# Fitting a nanobody to an HPt domain

We start with a nanobody of 119 residues, which lays all three CDR loops across a helical face of its target, an HPt domain-containing protein from Hydrogenovibrio.

Here is the target: MLKEVIGEDLKEILEVFLQTAPGELAAIQQAFDQQDQAGLRLHSHTLKGSAANVGATGLSLQAKKVEDAVKANDLSSVGEDIQQIEETLSAVLQALQDYINKI

And here is the starting binder: EVQLVESGGGLVQPGGSLRLSCAASGFTFRYYAMSWVRQAPGKGLEWVSYIFGSGSLTNYADSVKGRFTISRDNSKNTLYLQMNSLRAEDTASYYCARSLGYRRNYDVWGQGTLVTVSS

Backbone model:
Amino acid sequence: MLKEVIGEDLKEILEVFLQTAPGELAAIQQAFDQQDQAGLRLHSHTLKGSAANVGATGLSLQAKKVEDAVKANDLSSVGEDIQQIEETLSAVLQALQDYINKI
Amino acid sequence: EVQLVESGGGLVQPGGSLRLSCAASGFTFRYYAMSWVRQAPGKGLEWVSYIFGSGSLTNYADSVKGRFTISRDNSKNTLYLQMNSLRAEDTASYYCARSLGYRRNYDVWGQGTLVTVSS
């Protein structure tokens, strides 16, 4: 059944996200503290893509907001944006772990 | 420069309790997820517990759920593991580790603290 094949691929995609997203957030936070705009752009871009892959649309948009701020050379709201990313990621990780534990 | 130092291990009877501490230095502690990992004598590494940088997410190996509690105090740069209802099979060296991901991918390790559960 197509659903079952997609489900196995989906589980792997979700597990990769669980395994990597906390590190991307840490990298975003460190880049911001160090005023490393290239790192901030790179890691927010990566989180944007990986969040979209798992259907975490709100998280993806929050990461895009940080990426866009770097492109515009206006980091005035990035500290607050990163706090929102942390809160949303925590909720997403919990939900994905709960989902994976049931399948 | 980046360091993790565990403490609080020792000899305890079955059913007893211990609290492990892990003092972190040389990095921005609050940004990193942390894990406890243990190694029983002659065995491989076993992941025990995970906590998110903010403390908002925790998870445990099935073998310790309901008995162990992971926590952190980001103002003190310290990770904790409260171990209750200890069993002989909990005998191990316990390591704290800085996690780059969820439940694995560790780049910094402590030297470990030995917990022996014996009657």

Numbering runs sequentially along each chain, with no antibody scheme. Nobody has measured binding here; every structure and outcome is a computed prediction.

In CDR1, the binder's Y31 and Y32 lie against target Q29 and A26 and hydrogen-bond to D33 and Q30. In CDR2, F52 covers a mostly nonpolar target patch of P22, L25, L89, S90 and L93, with binder S56 and L57 alongside. CDR3 bonds backbone to backbone with target L18, Q19 and G23. We compare each mutant with its parent, the best design up to that point.

## L100N/R104L

When we assess L100N/R104L, the binder is predicted to underperform its parent. In the parent's CDR3, L100 shares a backbone hydrogen bond with target G23, and R104 bonds to target Q19. Leucine has no polar side chain to offer that glutamine, but the mutant cannot be placed reliably, so we cannot single out either edit.

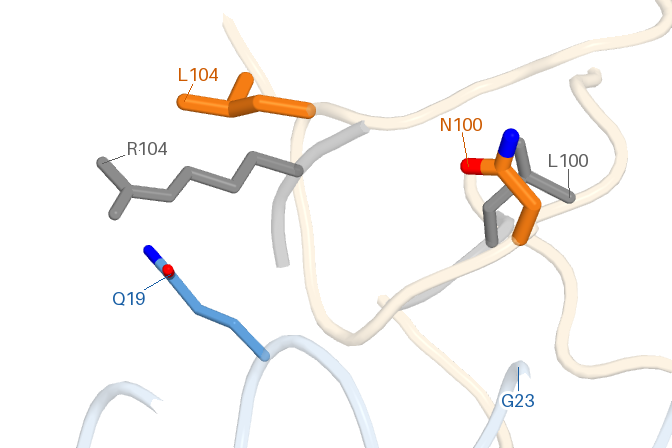
L100N/R104L beside target Q19 and G23, with old side chains gray, new ones orange and target residues blue. Throughout, dashed lines are the polar contacts of just the one model drawn; the text follows the consensus of the predictions, so the two can differ.

## Y32H/R104E

The Y32H/R104E mutant binds the target better, according to the prediction. Yet both positions lose contact: H32 only grazes target A26 and drops the bond to Q30, while E104 merely brushes target Q19. Elsewhere, binder R30 gains a salt bridge with target D33, which may contribute. We carry both edits forward.

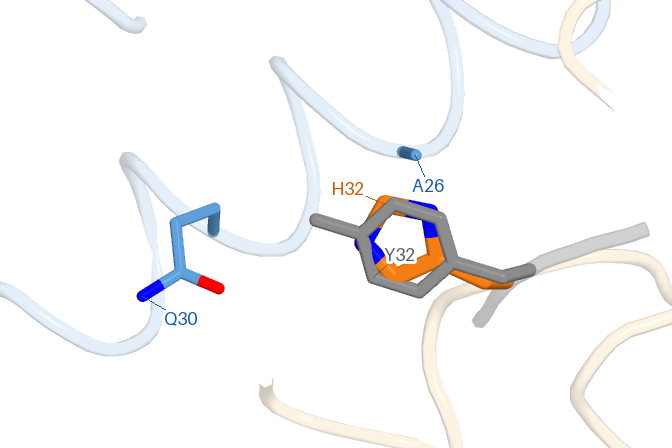
Y32H with target A26 and Q30.

## Y31T/R103I

We expect Y31T/R103I to leave the binder holding the target less tightly. The shorter T31 rests on target A26 and Q29 but loses tyrosine's hydrogen bond to D33. I103 lies against target Q97, as arginine does, and binder S54 loses a backbone bond to target E86. The missing polar contacts may explain the decline.

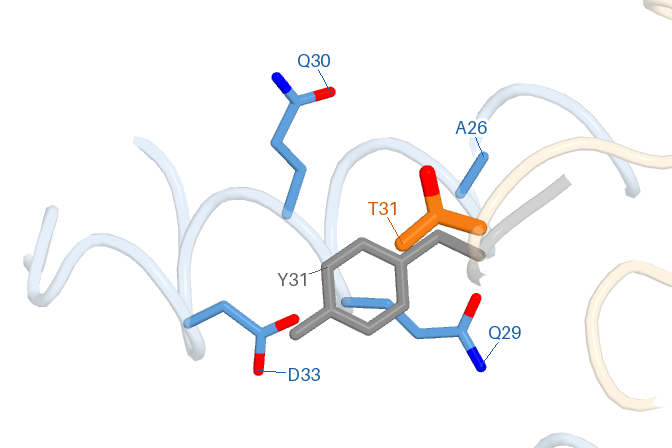
Y31T among target A26, Q29, Q30 and D33.

## Y102S

Against this target, Y102S makes for a far worse predicted binder. The parent's Y102 bonds to the backbone of target L18 and nestles against L18, L93 and Q97. With serine, no dependable pose emerges. Because this edit comes alone, we can infer that this CDR3 position needs enough nonpolar bulk to cover the target's leucines.

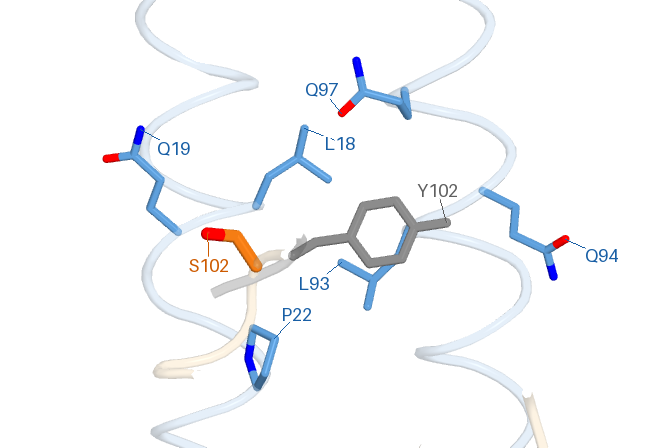
Y102S laid onto the parent's pose, near target L18, L93 and Q97.

## F52M/Y102I

Set F52M/Y102I against the parent, and the predicted advantage goes to the mutant. M52 keeps phenylalanine's contacts with target E86 and S90 but gives up L89 and L93. I102 still covers target L18 and L93, keeps the backbone bond to L18 and adds one to Q19, so an aliphatic side chain apparently serves here.

Nearby, binder L57 settles on target L93, and binder R103 gains a salt bridge to E15 and a backbone bond to Q19, although the binder's R30 bridge disappears. The edits share the credit, and both enter the new parent.

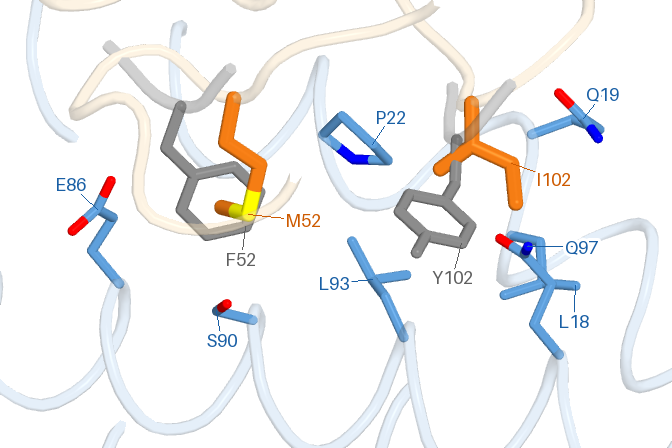
F52M/Y102I with target L18, Q19, E86, S90 and L93.

## H32L

On assessment, H32L falls short of the parent in predicted binding. Histidine and leucine both sit against target A26, so the contacts do not explain the difference. We keep histidine in CDR1.

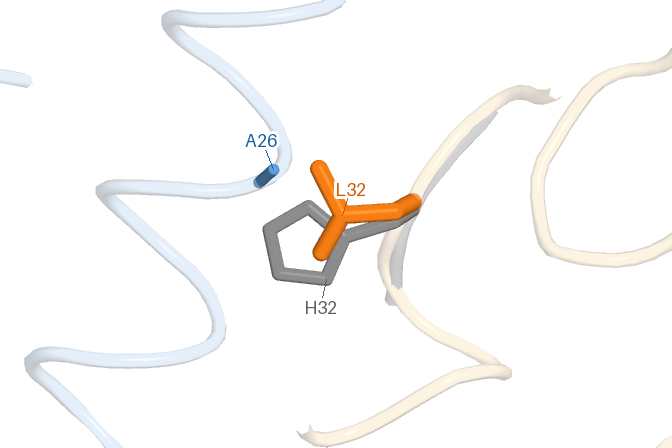
H32L next to target A26.

## Y31F/S54G

The Y31F/S54G mutant is expected to bind the target worse. Each edit removes a hydroxyl. F31 preserves the ring's contacts with target Q29, Q30 and D33, whereas G54 keeps the backbone bond to target E86 but loses the side-chain one. That loss, or a floppier CDR2, is a plausible cause, though we cannot clear Y31F.

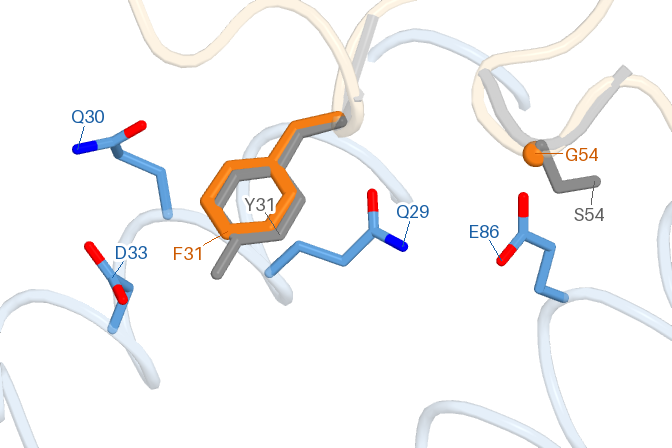
Y31F/S54G with target Q29, Q30, D33 and E86.

## L57I/I102Y

By prediction, L57I/I102Y leaves the binder gripping far less tightly. The parent sets L57 on target L93 and Q94, and I102 on target L18 and L93; the mutant's placement is uncertain. Earlier parents accommodate Y102, so perhaps isoleucine's branching near the backbone fits poorly at 57, or tyrosine no longer suits a binder carrying M52.

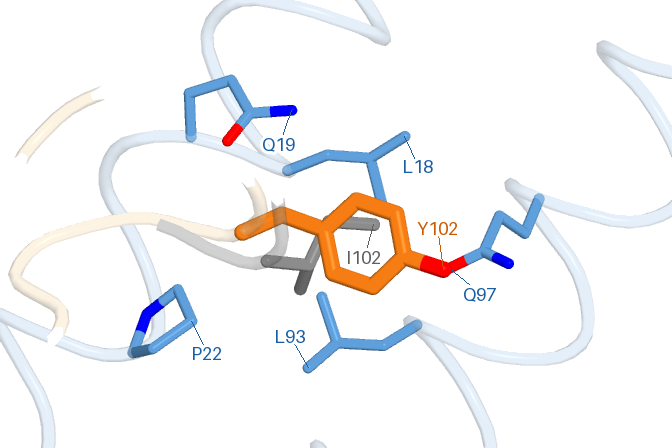
I102Y laid onto the parent's pose, near target L18, Q19 and L93.

## S54F/S56N

S54F/S56N makes for a much worse binder in the prediction. The parent's CDR2 serines hydrogen-bond to the target, S54 to E86 and S56 to S90. F54 leans on those target residues without bonding, N56 finds no lasting contact, and binder M52 shifts from target S90 to P22. A greasy ring is probably a poor partner for a carboxylate, but either edit could be costly.

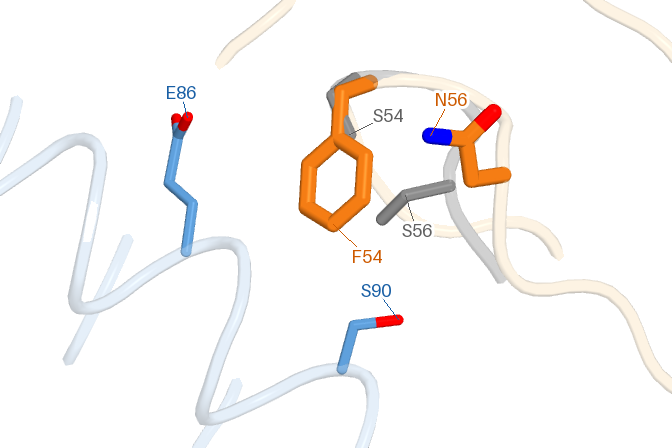
S54F/S56N facing target E86 and S90.

## T28N

In T28N versus the parent, the parent has a large computed advantage. T28, in CDR1, only skims target Q30 and D33, and asparagine adds a hydrogen bond to Q30. Over in CDR3, however, I102 leaves target L93 and R103 loses its bridge to target E15. A new bond at one edge may be tilting the binder at the other's expense.

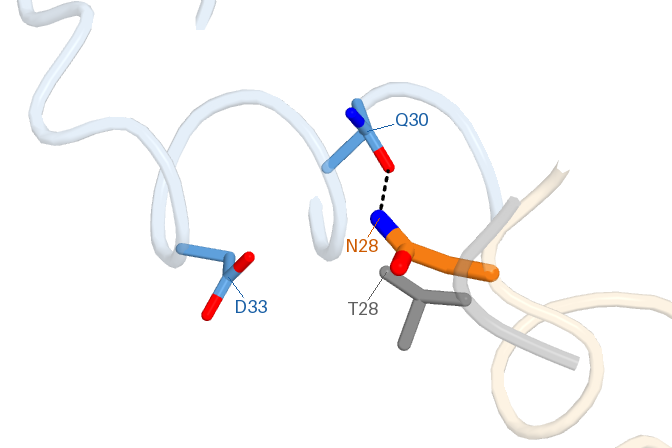
T28N beside target Q30 and D33.

## T28P/N105I

We assess T28P/N105I, and the modelled binder badly underperforms its parent. T28 hardly meets the target, but N105 hydrogen-bonds to the backbone of target Q19. Isoleucine's side chain cannot do that, and proline may distort CDR1. Without a trustworthy pose, both explanations remain guesses.

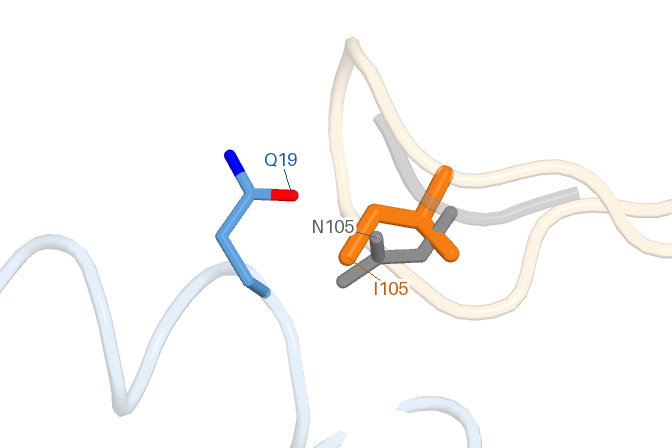
N105I with target Q19.

## Y50W

The Y50W mutant is predicted to bind the target far better. At the start of CDR2, tyrosine scarcely reaches target P22 and L93, while tryptophan presses against both. Binder Y31 also picks up target A26. The larger ring probably fills a gap and shields nonpolar surface from water. This gain belongs to a single edit, and we carry it forward.

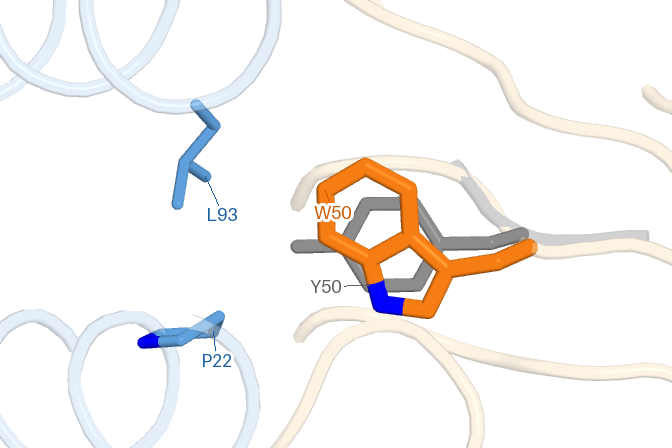
Y50W with target P22 and L93.

## L57H/E104S

We expect L57H/E104S to leave the binder attached much less tightly. H57 keeps target Q94 but loses L93, plausibly because a polar ring suits that leucine less well. The parent's E104 rests on target Q19 and makes a backbone bond to it, whereas S104 only grazes it. Binder I102 and R103 lose their backbone bonds to Q19 too, and S56 loses target E86, so the damage spans both loops.

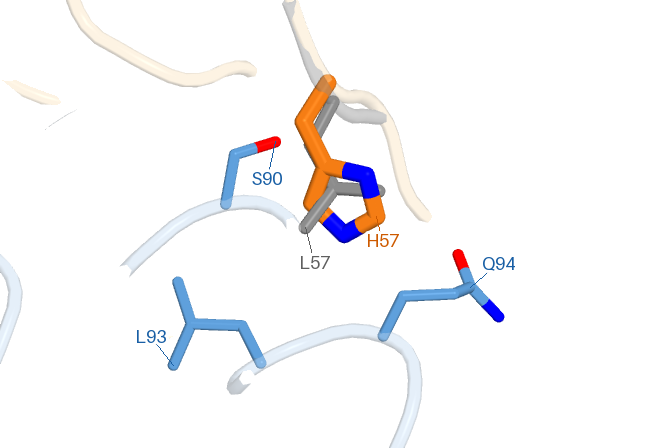
L57H near target S90, L93 and Q94.

## M52Y/L57I

Against the target, M52Y/L57I makes for a far poorer modelled binder. The parent's M52 lies along target E86, L89 and S90, with L57 on target L93 and Q94; the mutant finds no convincing position. A rigid tyrosine may crowd the site. L57I again accompanies a steep decline, but we have not seen it alone.

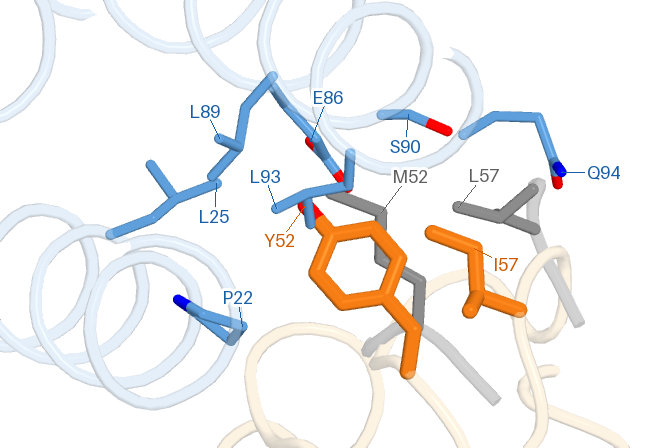
M52Y/L57I with target E86, L89, S90, L93 and Q94.

## H32W/M52K

Compare H32W/M52K with the parent, and the prediction strongly favors the parent. There, H32 touches target A26 and M52 reaches target L89, but we cannot say where the mutant sits. Tryptophan may be too large at 32, and lysine may bury a charge beside that leucine, even with target E86 nearby.

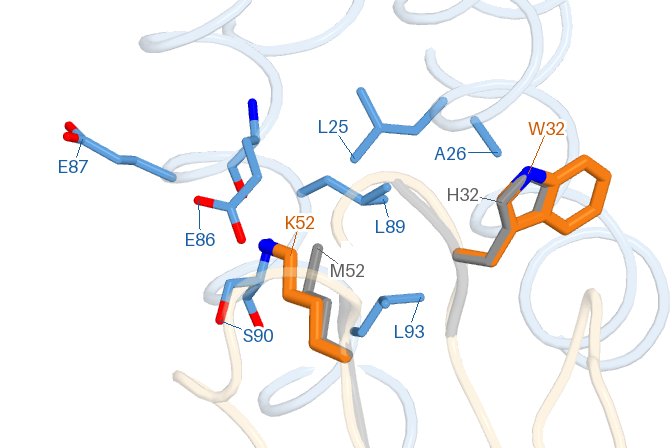
H32W/M52K laid onto the parent's pose, near target A26, E86, L89 and S90.

## A33F/L100F

Assessed next, A33F/L100F falls far below the parent in predicted binding. F100 keeps leucine's contact and backbone bond with target G23. Where A33 only brushes target P22, F33 covers P22 and L93, but binder W50 loses both, and H32 loses target A26. The new CDR1 ring seems to compete with tryptophan for a patch already occupied.

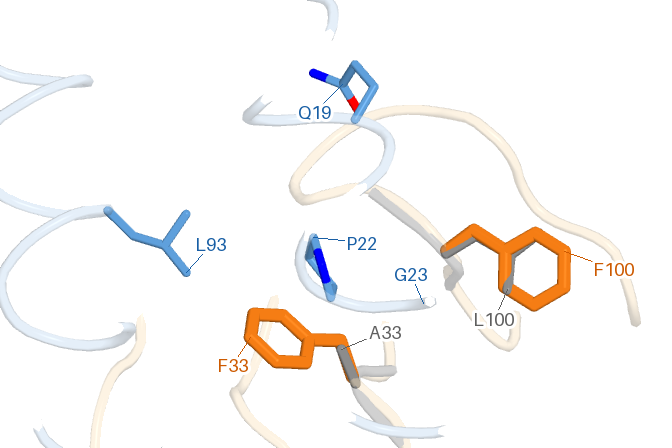
A33F/L100F with target Q19, P22, G23 and L93.

## S56K

The S56K mutant binds the target about equally, by prediction. Serine's hydrogen bonds to target E86 and S90 give way to lysine's salt bridges with E86 and E87, while binder W50 slips off target L93. Pairing charges on this acidic patch apparently just offsets the losses, and the parent stays.

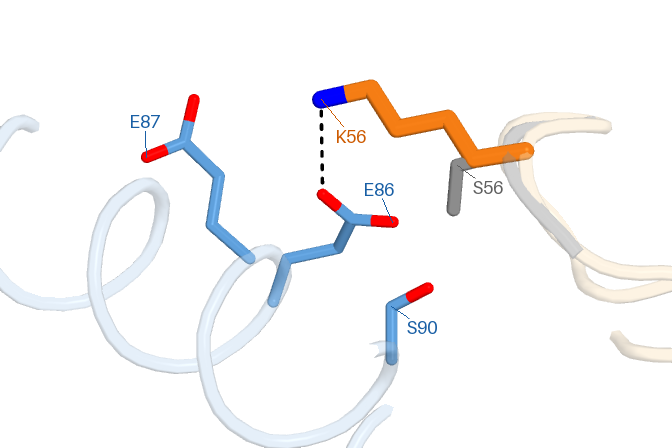
S56K facing target E86, E87 and S90.

## M52L/R103Q

M52L/R103Q is expected to leave the binder bound less tightly. L52 keeps target S90 but loses E86 and L89, perhaps lacking methionine's reach. Neutral Q103 retains the backbone bond to target Q19 but gives up the salt bridge to E15 and the hydrogen bond to Q97. Either loss could matter, and we keep neither edit.

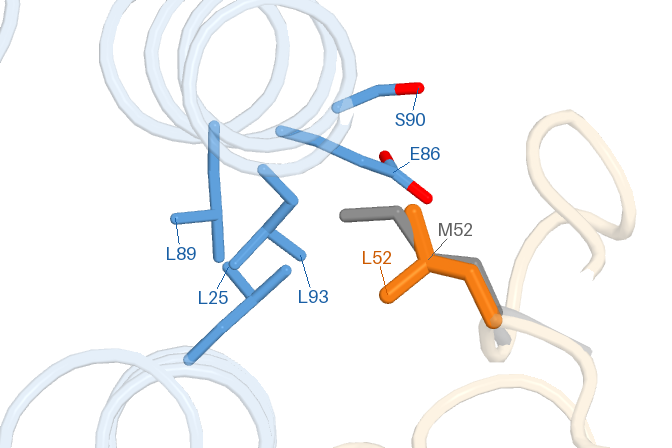
M52L among target L25, E86, L89, S90 and L93.

## Y32H/Y50W/F52M/Y102I/R104E

Our best design is therefore the Y50W mutant, which inherits Y32H/R104E and F52M/Y102I. It is predicted to bind far better than the starting design, with a confidently modelled interface.

Here is its sequence: EVQLVESGGGLVQPGGSLRLSCAASGFTFRYHAMSWVRQAPGKGLEWVSWIMGSGSLTNYADSVKGRFTISRDNSKNTLYLQMNSLRAEDTASYYCARSLGIRENYDVWGQGTLVTVSS

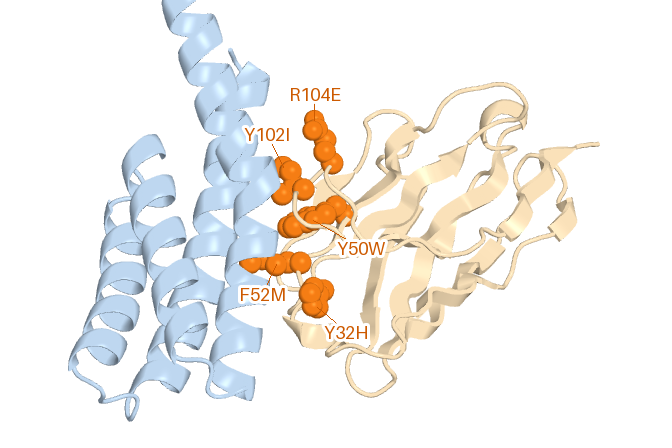
The whole final complex, with the target pale blue, the binder pale orange and side chains that differ from the start as orange spheres.

So what does this target want? The predictions favor nonpolar cover for its L18, P22, L89 and L93. On the binder, that means tryptophan at 50 and a substantial hydrophobic side chain, such as isoleucine, at 102. Methionine at 52 and leucine at 57 complete the cover, though their support comes from paired edits.

Around that core, the predictions favor polar partners: serine at 54 for target E86, serine or lysine at 56, and arginine at 103 for target E15. They also favor keeping binder Y31 and H32 against the helix, and CDR3 positions 100 to 105 hydrogen-bonded along target L18, Q19 and G23.

They argue against serine at 102, asparagine at 28 and leucine at 32 and, less cleanly, against large rings at 33 or 54 and a charge at 52. Above all, they discourage gaining a local contact at the price of the tryptophan's fit or CDR3's hold on the helix.